Student: The target is the molybdenum-binding protein from Desulfomonile tiedjei, in a sequence that may be only one of its domains.
Target sequence: MVLRVRSKIWIENDKGQLVIGTGRLRILQTILETGSINKAAQKLKQPFRAVWGKIKATEERCGFKIVERTSEGSKLTREGLELLWTYTRLRNRCEKFTDTQFSDLFGTSATTQDPKDTAEH
Starting binder, a 70-residue minibinder: DPILKEIYKRYDELLEKIKSIKSEDEVIEVNAKFDAYEAFAKKNASPDLFKYLIKKLDKEYNPVLNRYPD

Modelled complex:
Amino acid sequence: MVLRVRSKIWIENDKGQLVIGTGRLRILQTILETGSINKAAQKLKQPFRAVWGKIKATEERCGFKIVERTSEGSKLTREGLELLWTYTRLRNRCEKFTDTQFSDLFGTSATTQDPKDTAEH
Amino acid sequence: DPILKEIYKRYDELLEKIKSIKSEDEVIEVNAKFDAYEAFAKKNASPDLFKYLIKKLDKEYNPVLNRYPD
């Protein structure tokens, strides 16, 4: 049997409210890919109103706009791109560090950590 | 059936609010009311009726959401 480690990281504001985690990351990435909140919702298999609401909640919690309208749909703002990029880099660094620590502590065998729930976080 | 009557009454009220949206602030308000209705209908309607009513509401609401943010 081969074990693997997993980790999950999210960022909160000073009131303890979720700003960005795995779920919000996927939303922003998909908007970047599709150029449309509605198309992103379809690809994520979430209702349009739910994705729209999550974007607005994140903007309220972080205090800046992360999505803006274009003539052809929507795009990430500069601040939205920075949030996406910075969170992605943070998560990648933390995952790499966790994987390294697990290998050192458990030898050379692969390790497993139960995936966190994919619910909004 | 008083519960079924309430399900349809609140459906009609929400649909009317959706049709009268004229600003992003109103979309924010209606989105919260839609969430409340969804919770109520999920608890009180059969699964088939729930899915049907939400689908109908989304068909009306999604074009409105496409207009905002403006």
């Amino acid at each position: 049997m081969v074990l693997r480690v997993r980790s999950k990281i999210w960022i909160e504001n000073d009131k303890g409210q979720l700003v960005i985690g795995t779920g919000r990351l996927r939303i922003l990435q998909t908007i970047l890919e599709t150029g449309s909140i509605n198309k992103a919702a379809q690809k994520l298999k979430q209702p349009f109103r739910a994705v729209w609401g999550k974007i607005k909640a994140t903007e309220e919690r972080c205090g800046f706009k992360i999505v803006e309208r274009t003539s052809e749909g929507s795009k990430l703002t500069r601040e939205g791109l920075e949030l996406l990029w910075t969170y992605t880099r943070l998560r990648n660094r933390c995952e790499k560090f966790t994987d390294t620590q697990f290998s050192d502590l458990f030898g050379t065998s692969a390790t497993t950590q139960d995936p966190k729930d994919t619910a909004e976080h | 059936d008083p519960i079924l009557k309430e399900i349809y009454k609140r459906y009609d009220e929400l649909l009317e609010k959706i049709k009268s949206i004229k600003s992003e602030d109103e979309v924010i308000e209606v989105n919260a009311k839609f969430d409340a209705y969804e919770a109520f209908a999920k608890k009180n309607a059969s699964p088939d009726l729930f899915k049907y009513l939400i689908k109908k509401l989304d068909k009306e609401y999604n074009p409105v959401l496409n207009r905002y943010p403006d």
Everything that follows is computed, not measured: the structures of the complexes are predicted, and whether a mutation helps or hurts binding is also a prediction, judged from how good the predicted interface looks.

Student: The first round joins two mutations, F34L on the binder's helix 2 and L65M on its helix 3. Is the double variant expected to keep, gain or lose binding to the target?

Tutor: To lose it, and by a wide margin, so the starting design remains the incumbent. In that design, F34 lies against the target's R49, while L65 touches the target's F48, R49 and W52 together. In the variant, neither L34 nor M65 settles into a reliable position. Perhaps the leucine at 34 misses the aromatic surface that phenylalanine offers, but the two changes came together, so neither can be blamed alone.

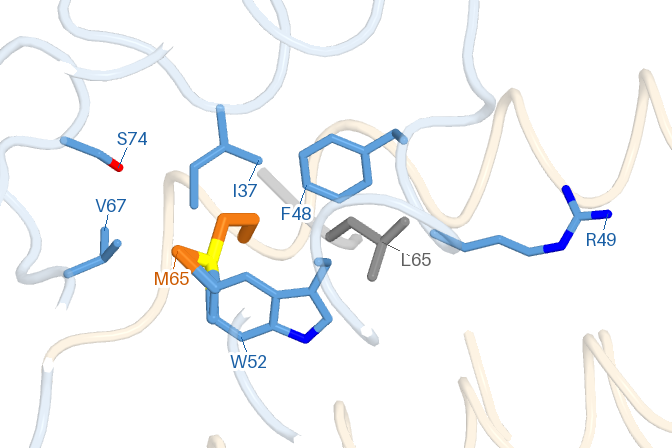
L65M in close-up, with the old side chain in gray, the new one in orange and the target's I37, F48, R49, W52, V67 and S74 in blue. Here and below, any dashes link polar atoms that lie close in one sampled model; the text counts only contacts that most of the models share.

Student: Next is P69Y, near the end of helix 3. Would the binder bind better or worse after it?

Tutor: Better, according to the prediction, and P69Y joins the incumbent. The proline touches only the target's K56; the tyrosine covers both W52 and K56, probably because its larger aromatic ring offers more surface. Other contacts shift too. The binder's N31 now hydrogen-bonds to R49 itself rather than to its backbone, and also rests on W52, while D70 gains a hydrogen bond to S36. In exchange, the binder's E24 gives up W52 and its salt bridge with K56.

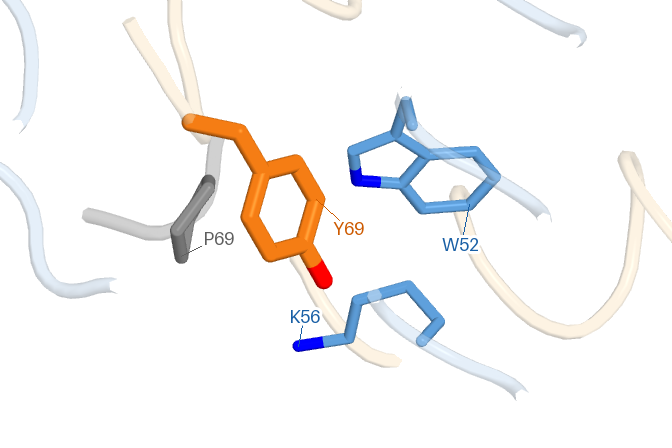
P69Y in close-up, with the target's W52 and K56.

Student: Now I28H on helix 2 plus Y68H on helix 3. Would the pair help or hurt the interaction with the target?

Tutor: Hurt, and badly, in the model's view; the incumbent stands. H28 still reaches the target's W52 and adds K56. Position 68 makes only slight contact either way, with R69 as tyrosine and with W52 as histidine. E24 recovers its W52 contact and K56 salt bridge, and N66 touches F48, but N31 loses both R49 and W52, and D70 loses S36. One possible reason is that histidine is more polar than isoleucine and suits W52 less well, though the pair can't separate 28 from 68.

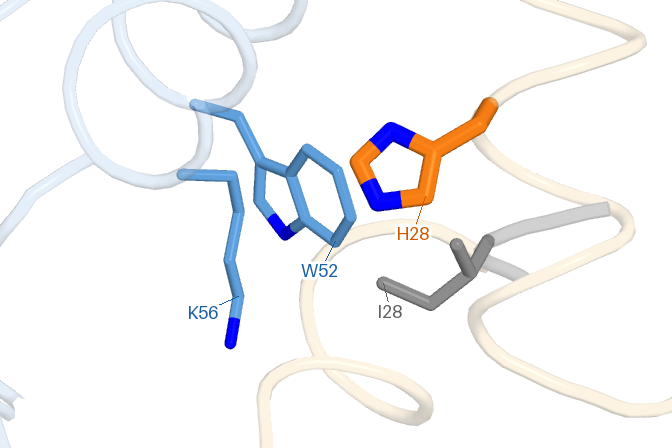
I28H in close-up, with the target's W52 and K56.

Student: Then L65A, alone this time. Does binding rise?

Tutor: No, it is predicted to fall a long way, and the incumbent is unchanged. The leucine spans the target's F48, R49 and W52, whereas the alanine has no dependable placement against any of them. Alanine is much smaller, so it likely leaves that nonpolar contact unfilled. With only one mutation in the round, the loss belongs to position 65.

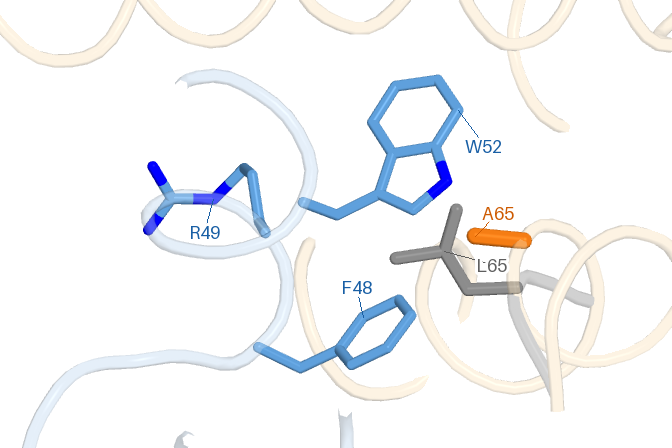
L65A in close-up, with the target's F48, R49 and W52.

Student: What about L65N, which is closer to leucine in size? Could you say briefly how it fares against the incumbent?

Tutor: It is expected to fare far worse, and the incumbent holds. Again the contacts with the target's F48, R49 and W52 are no longer modelled with any confidence. Since asparagine is nearly as large as leucine but polar, size alone is probably not enough here; the side chain seems to need to be nonpolar as well.

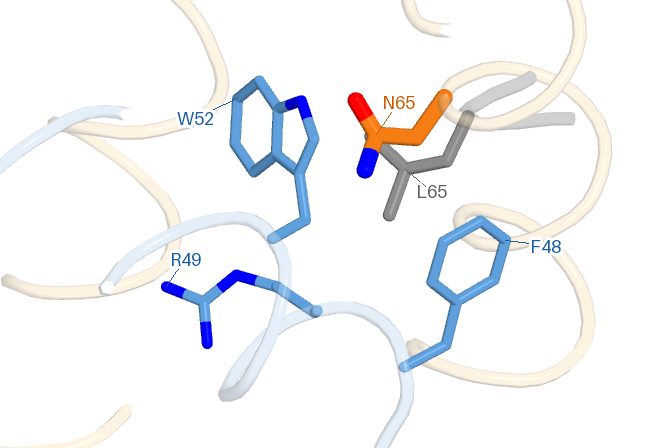
L65N laid onto the earlier design's pose, with the target's F48, R49 and W52.

Student: R67E is next, on helix 3. Would you class it as affinity-enhancing, affinity-reducing or neutral?

Tutor: Affinity-reducing, strongly so by prediction, which leaves the incumbent in place. Yet the listed contact at 67 survives: the binder's backbone there hydrogen-bonds to the target's R69 before and after. What disappears is the hydrogen bond from N31, over on helix 2, to R49. The mutation reverses the charge at 67, but the contacts don't show why that should cost so much.

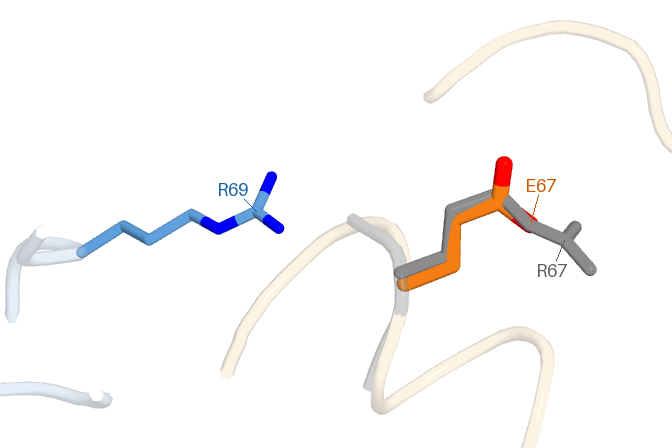
R67E in close-up, with the target's R69.

Student: And R67D, the shorter acid at the same place? Is it expected to keep, gain or lose binding?

Tutor: To lose binding, plainly though less drastically than with glutamate, so the incumbent stays. The pattern is the same: the backbone bond from 67 to the target's R69 remains, and N31 loses its hydrogen bond to R49. Two acids in place of the arginine both lower the prediction, which suggests that a negative charge is unwelcome here. The contacts give no clear reason.

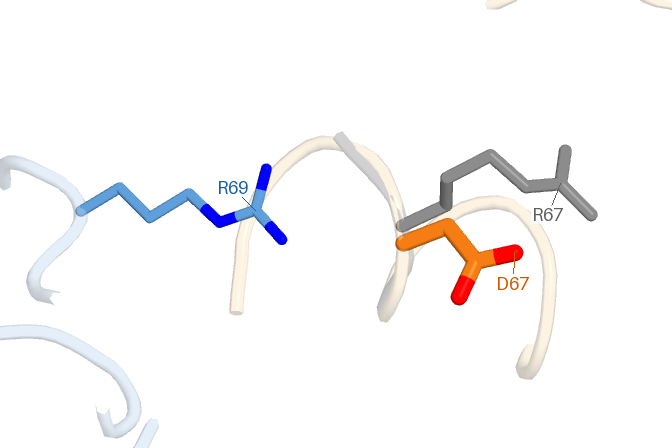
R67D in close-up, with the target's R69.

Student: Now E38K on helix 2, another charge reversal. Would the binder bind better or worse?

Tutor: Neither; the prediction is about level, and the incumbent is kept. That is surprising on the contacts alone. E38 forms a salt bridge with the target's R49, and K38 puts a second positive charge close to that arginine, which should repel it. The contacts don't explain why nothing is lost, but the salt bridge from 38 appears not to be essential.

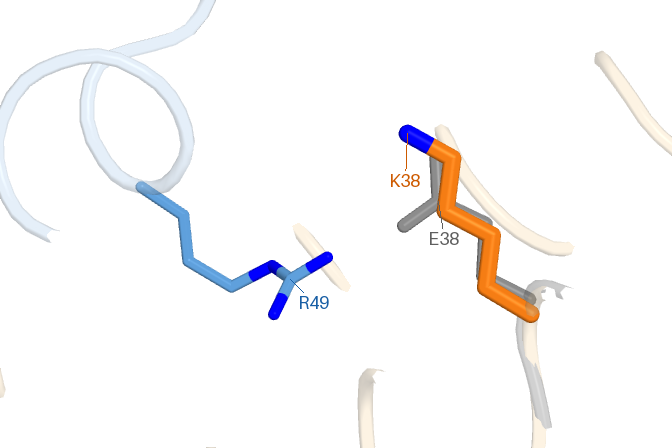
E38K in close-up, with the target's R49.

Student: The next round pairs D58M with L65I, both on helix 3. Would they help or hurt?

Tutor: Hurt, with a large predicted loss, so the incumbent goes on unchanged. D58 has only a light brush with the target's P47 and R49 to begin with, whereas L65 has its broad contact with F48, R49 and W52. Neither M58 nor I65 is placed with confidence. Isoleucine is as nonpolar as leucine but branches differently, so shape may matter at 65, although D58M could share the blame.

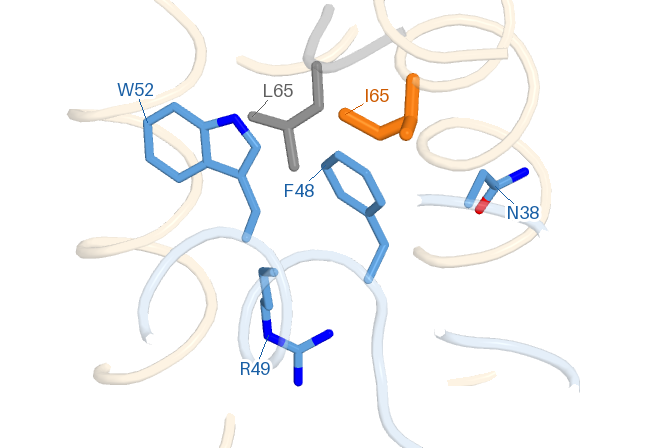
L65I in close-up, with the target's N38, F48, R49 and W52.

Student: Then I28F on helix 2 with Y61F on helix 3. Does binding rise after this pair?

Tutor: Yes, the model has it rising by a wide margin, and both mutations enter the incumbent. I28 touches the target's W52; F28 touches W52 and K56. At 61, the phenylalanine keeps the tyrosine's contact with R49. A likely contributor is the larger nonpolar ring at 28, which gives W52 more to rest against. Still, the mutations were made together, so the gain can't be divided between them.

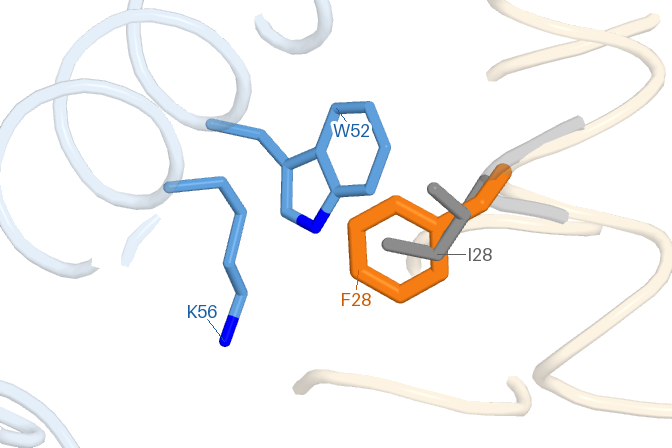
I28F in close-up, with the target's W52 and K56.

Student: F34P comes next, in helix 2. How does it compare with the incumbent?

Tutor: Much worse, by prediction, and the incumbent remains. F34 lies on the target's R49, and P34 finds no dependable position there. Proline fits poorly inside a helix and also lacks the aromatic ring, so either the helix or the contact could be suffering.

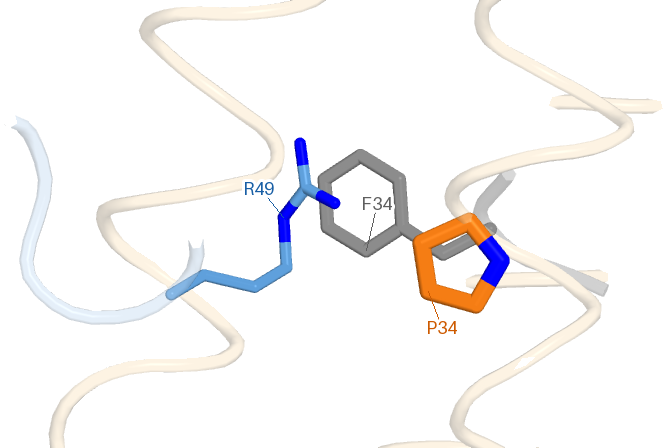
F34P in close-up, with the target's R49.

Student: F61K puts a lysine on helix 3 where the new phenylalanine sits. Affinity-enhancing, affinity-reducing or neutral?

Tutor: Affinity-reducing, and heavily, on the computed evidence; the incumbent keeps F61. The phenylalanine's contact with the target's R49 gives way to a lysine with no settled pose. The probable cost is the aromatic surface, which a flexible, charged chain doesn't replace.

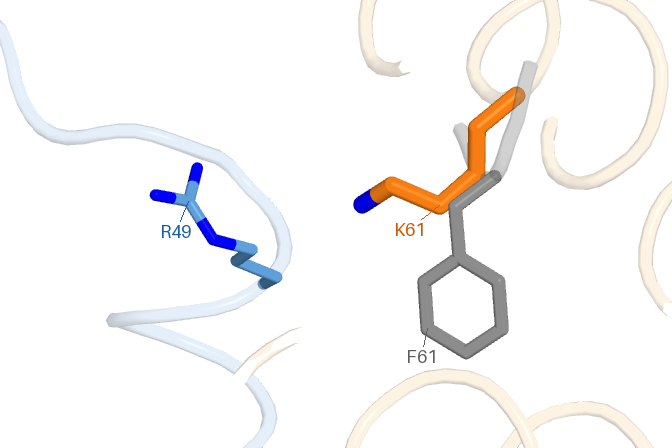
F61K in close-up, with the target's R49.

Student: Now E38Q on helix 2 and N62D on helix 3, together. Is this variant expected to keep, gain or lose binding?

Tutor: To keep it, at about the same level, so the incumbent isn't replaced. Q38 swaps the salt bridge with the target's R49 for a hydrogen bond, and D62 stays against F48 as N62 did. Both positions hold on to their partners, which fits a flat result, though a pair could also hide two small opposite effects.

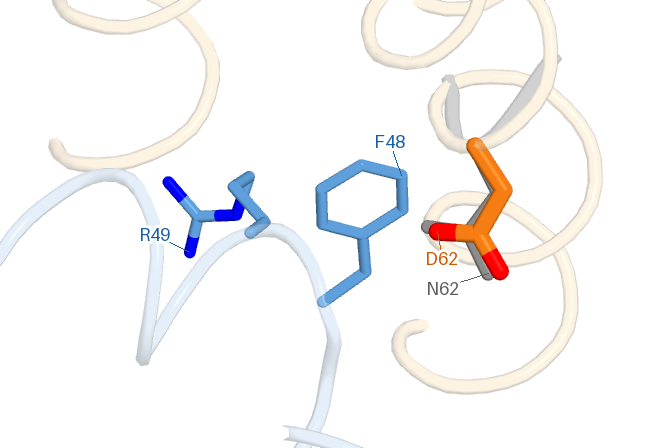
N62D in close-up, with the target's F48 and R49.

Student: N62L on helix 3 is joined by D70E, at the binder's last residue, in the loop after that helix. Better or worse?

Tutor: Far worse, by prediction, and the incumbent stays. N62 rests on the target's F48. D70 does much more: it hydrogen-bonds to S36, S74 and the backbone of I37 and N38, and touches S36, I37 and F48. Neither replacement is placed reliably. Glutamate keeps the negative charge but is longer, so it may not fit the same spot. N62L may be responsible too.

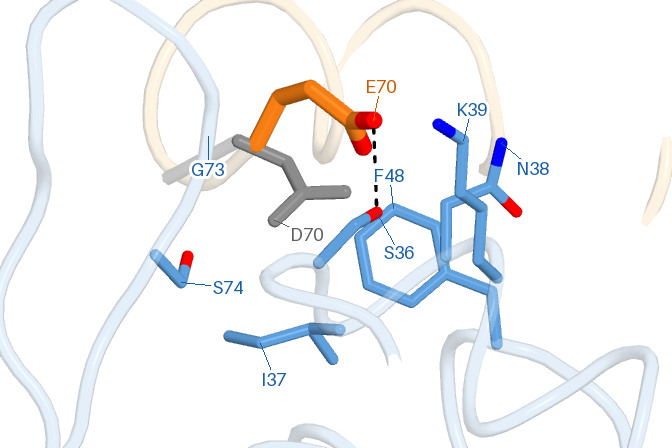
D70E in close-up, with the target's S36, I37, N38, K39, F48, G73 and S74.

Student: F34L returns on helix 2, now with Y69G on helix 3. Help or hurt?

Tutor: Hurt, and severely, the model suggests; the incumbent is retained. This time L34 does keep a contact with the target's R49. G69 loses the tyrosine's cover over W52 and K56, leaving a hydrogen bond from its own backbone to W52. Glycine has no side chain to cover anything, so that loss probably counts, but the share due to F34L is unknown.

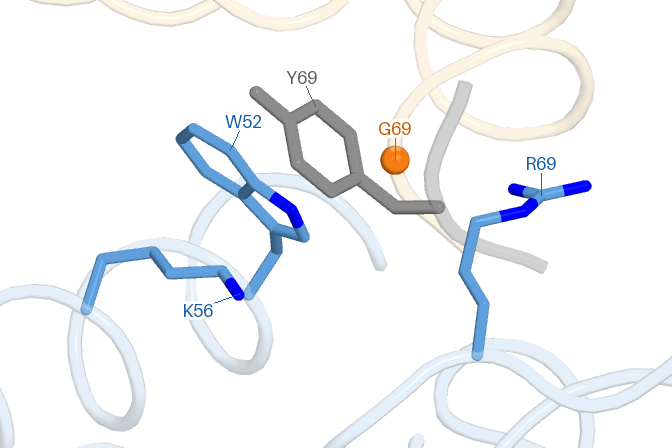
Y69G in close-up, with the target's W52, K56 and R69.

Student: The next round has F61D on helix 3 and D70V at the end of the chain. Does binding rise?

Tutor: No, it is predicted to drop sharply, and the incumbent stays as it was. F61 loses its contact with the target's R49, and D70 loses its whole set around S36, I37, N38, F48 and S74; neither new residue has a trustworthy pose. Valine can't make the side-chain hydrogen bonds that aspartate makes, which is one likely cost. At 61, an acid might have been hoped to attract R49, but nothing here shows that it does.

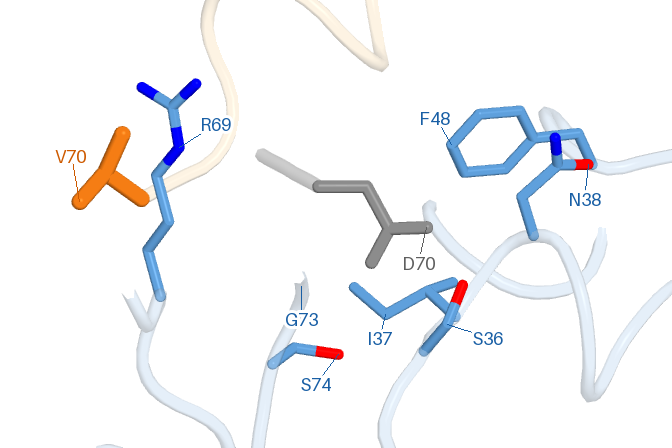
D70V laid onto the earlier design's pose, with the target's S36, I37, N38, F48, R69, G73 and S74.

Student: N31K is a single mutation on helix 2. How does it fare against the incumbent, briefly?

Tutor: Far worse in the prediction, so N31 stays in the incumbent. The asparagine hydrogen-bonds to the target's R49 and rests on W52. The lysine still touches both but loses the hydrogen bond, and it brings a positive charge up to a positive arginine, which may be the trouble. New backbone hydrogen bonds from N66 to R69 and from Y69 to S74 don't make up for it.

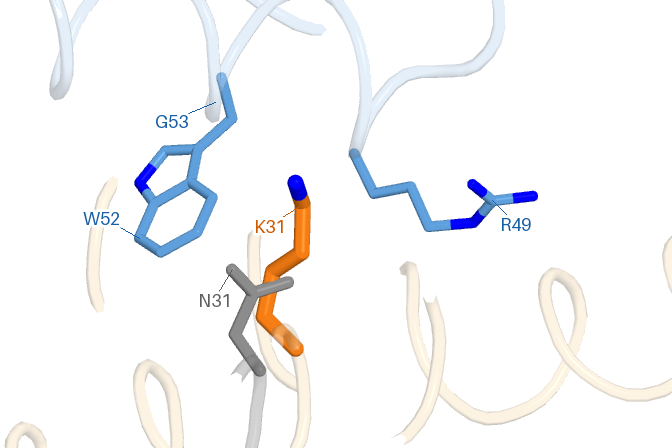
N31K in close-up, with the target's R49, W52 and G53.

Student: Next, D58I on helix 3 with D70H in the end loop. How would you class the pair?

Tutor: Affinity-reducing, with a large expected loss, and the incumbent is untouched. D58 barely meets the target's P47 and R49, so it has little contact to lose. D70 has its network with S36, I37, N38, F48 and S74, and H70 isn't confidently placed in it. Histidine is bulkier and lacks aspartate's full negative charge, a plausible reason, though D58I is not cleared.

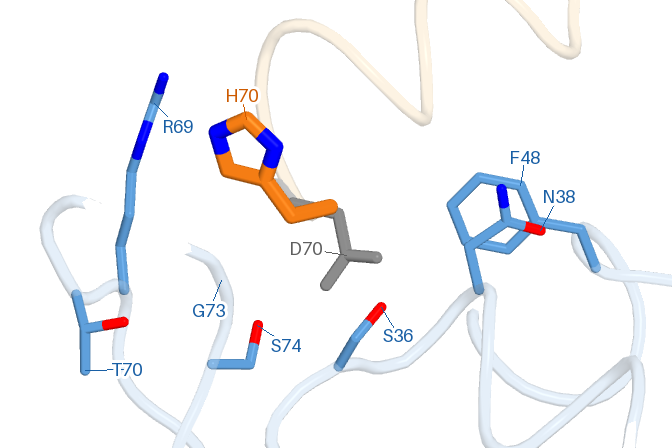
D70H in close-up, with the target's S36, N38, F48, R69, T70, G73 and S74.

Student: Now F28H and D35E, both on helix 2. Is binding expected to be kept, gained or lost?

Tutor: Lost, plainly though not hugely, so the incumbent stands. H28 still touches the target's W52 and K56, but D35's salt bridge with R49 has no steady replacement from E35. N31 also loses its hydrogen bond to R49, while N66 gains F48. Histidine's greater polarity may be a drawback at 28, and the lost salt bridge may matter as well; the pair leaves that open.

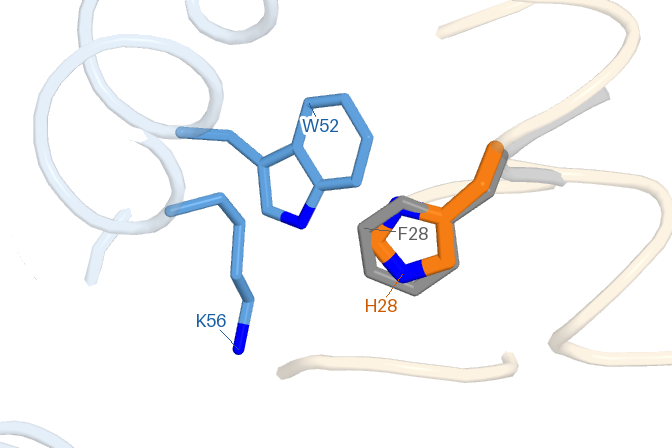
F28H in close-up, with the target's W52 and K56.

Student: Which design is best overall, then?

Tutor: The one carrying I28F, Y61F and P69Y, predicted to bind far better than the start.
Final design: DPILKEIYKRYDELLEKIKSIKSEDEVFEVNAKFDAYEAFAKKNASPDLFKYLIKKLDKEFNPVLNRYYD

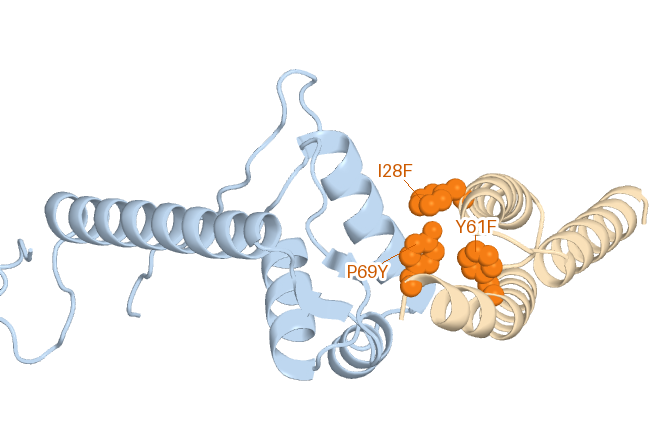
The whole final complex, with the target in pale blue, the binder in pale orange and the changed side chains as orange spheres.

Student: So what does this target want from a binder?

Tutor: The predictions favor nonpolar and aromatic side chains around the target's F48, R49, W52 and K56, with a few well-placed polar ones. Position 65 should stay leucine: alanine and asparagine each fail alone, and methionine and isoleucine fail in pairs. Position 28 favors a large nonpolar ring over histidine, though every test there was a pair. Tyrosine at 69 beats proline outright, and glycine does poorly in a pair.

Against R49, keep an aromatic at 61 and phenylalanine at 34. Lysine at 61 and proline at 34 each fail alone; aspartate at 61 and leucine at 34 appear only in losing pairs. N31 is best left as asparagine, since lysine is costly there.

At the chain's end, aspartate at 70 makes a rich set of contacts, and glutamate, valine and histidine all accompany large losses, always with a partner mutation. Avoid acids at 67, even though the contacts don't say why. Position 38 is forgiving: lysine is tolerated alone, and glutamine alongside N62D. D35, N62 and D58 remain unsettled, because none was tested by itself.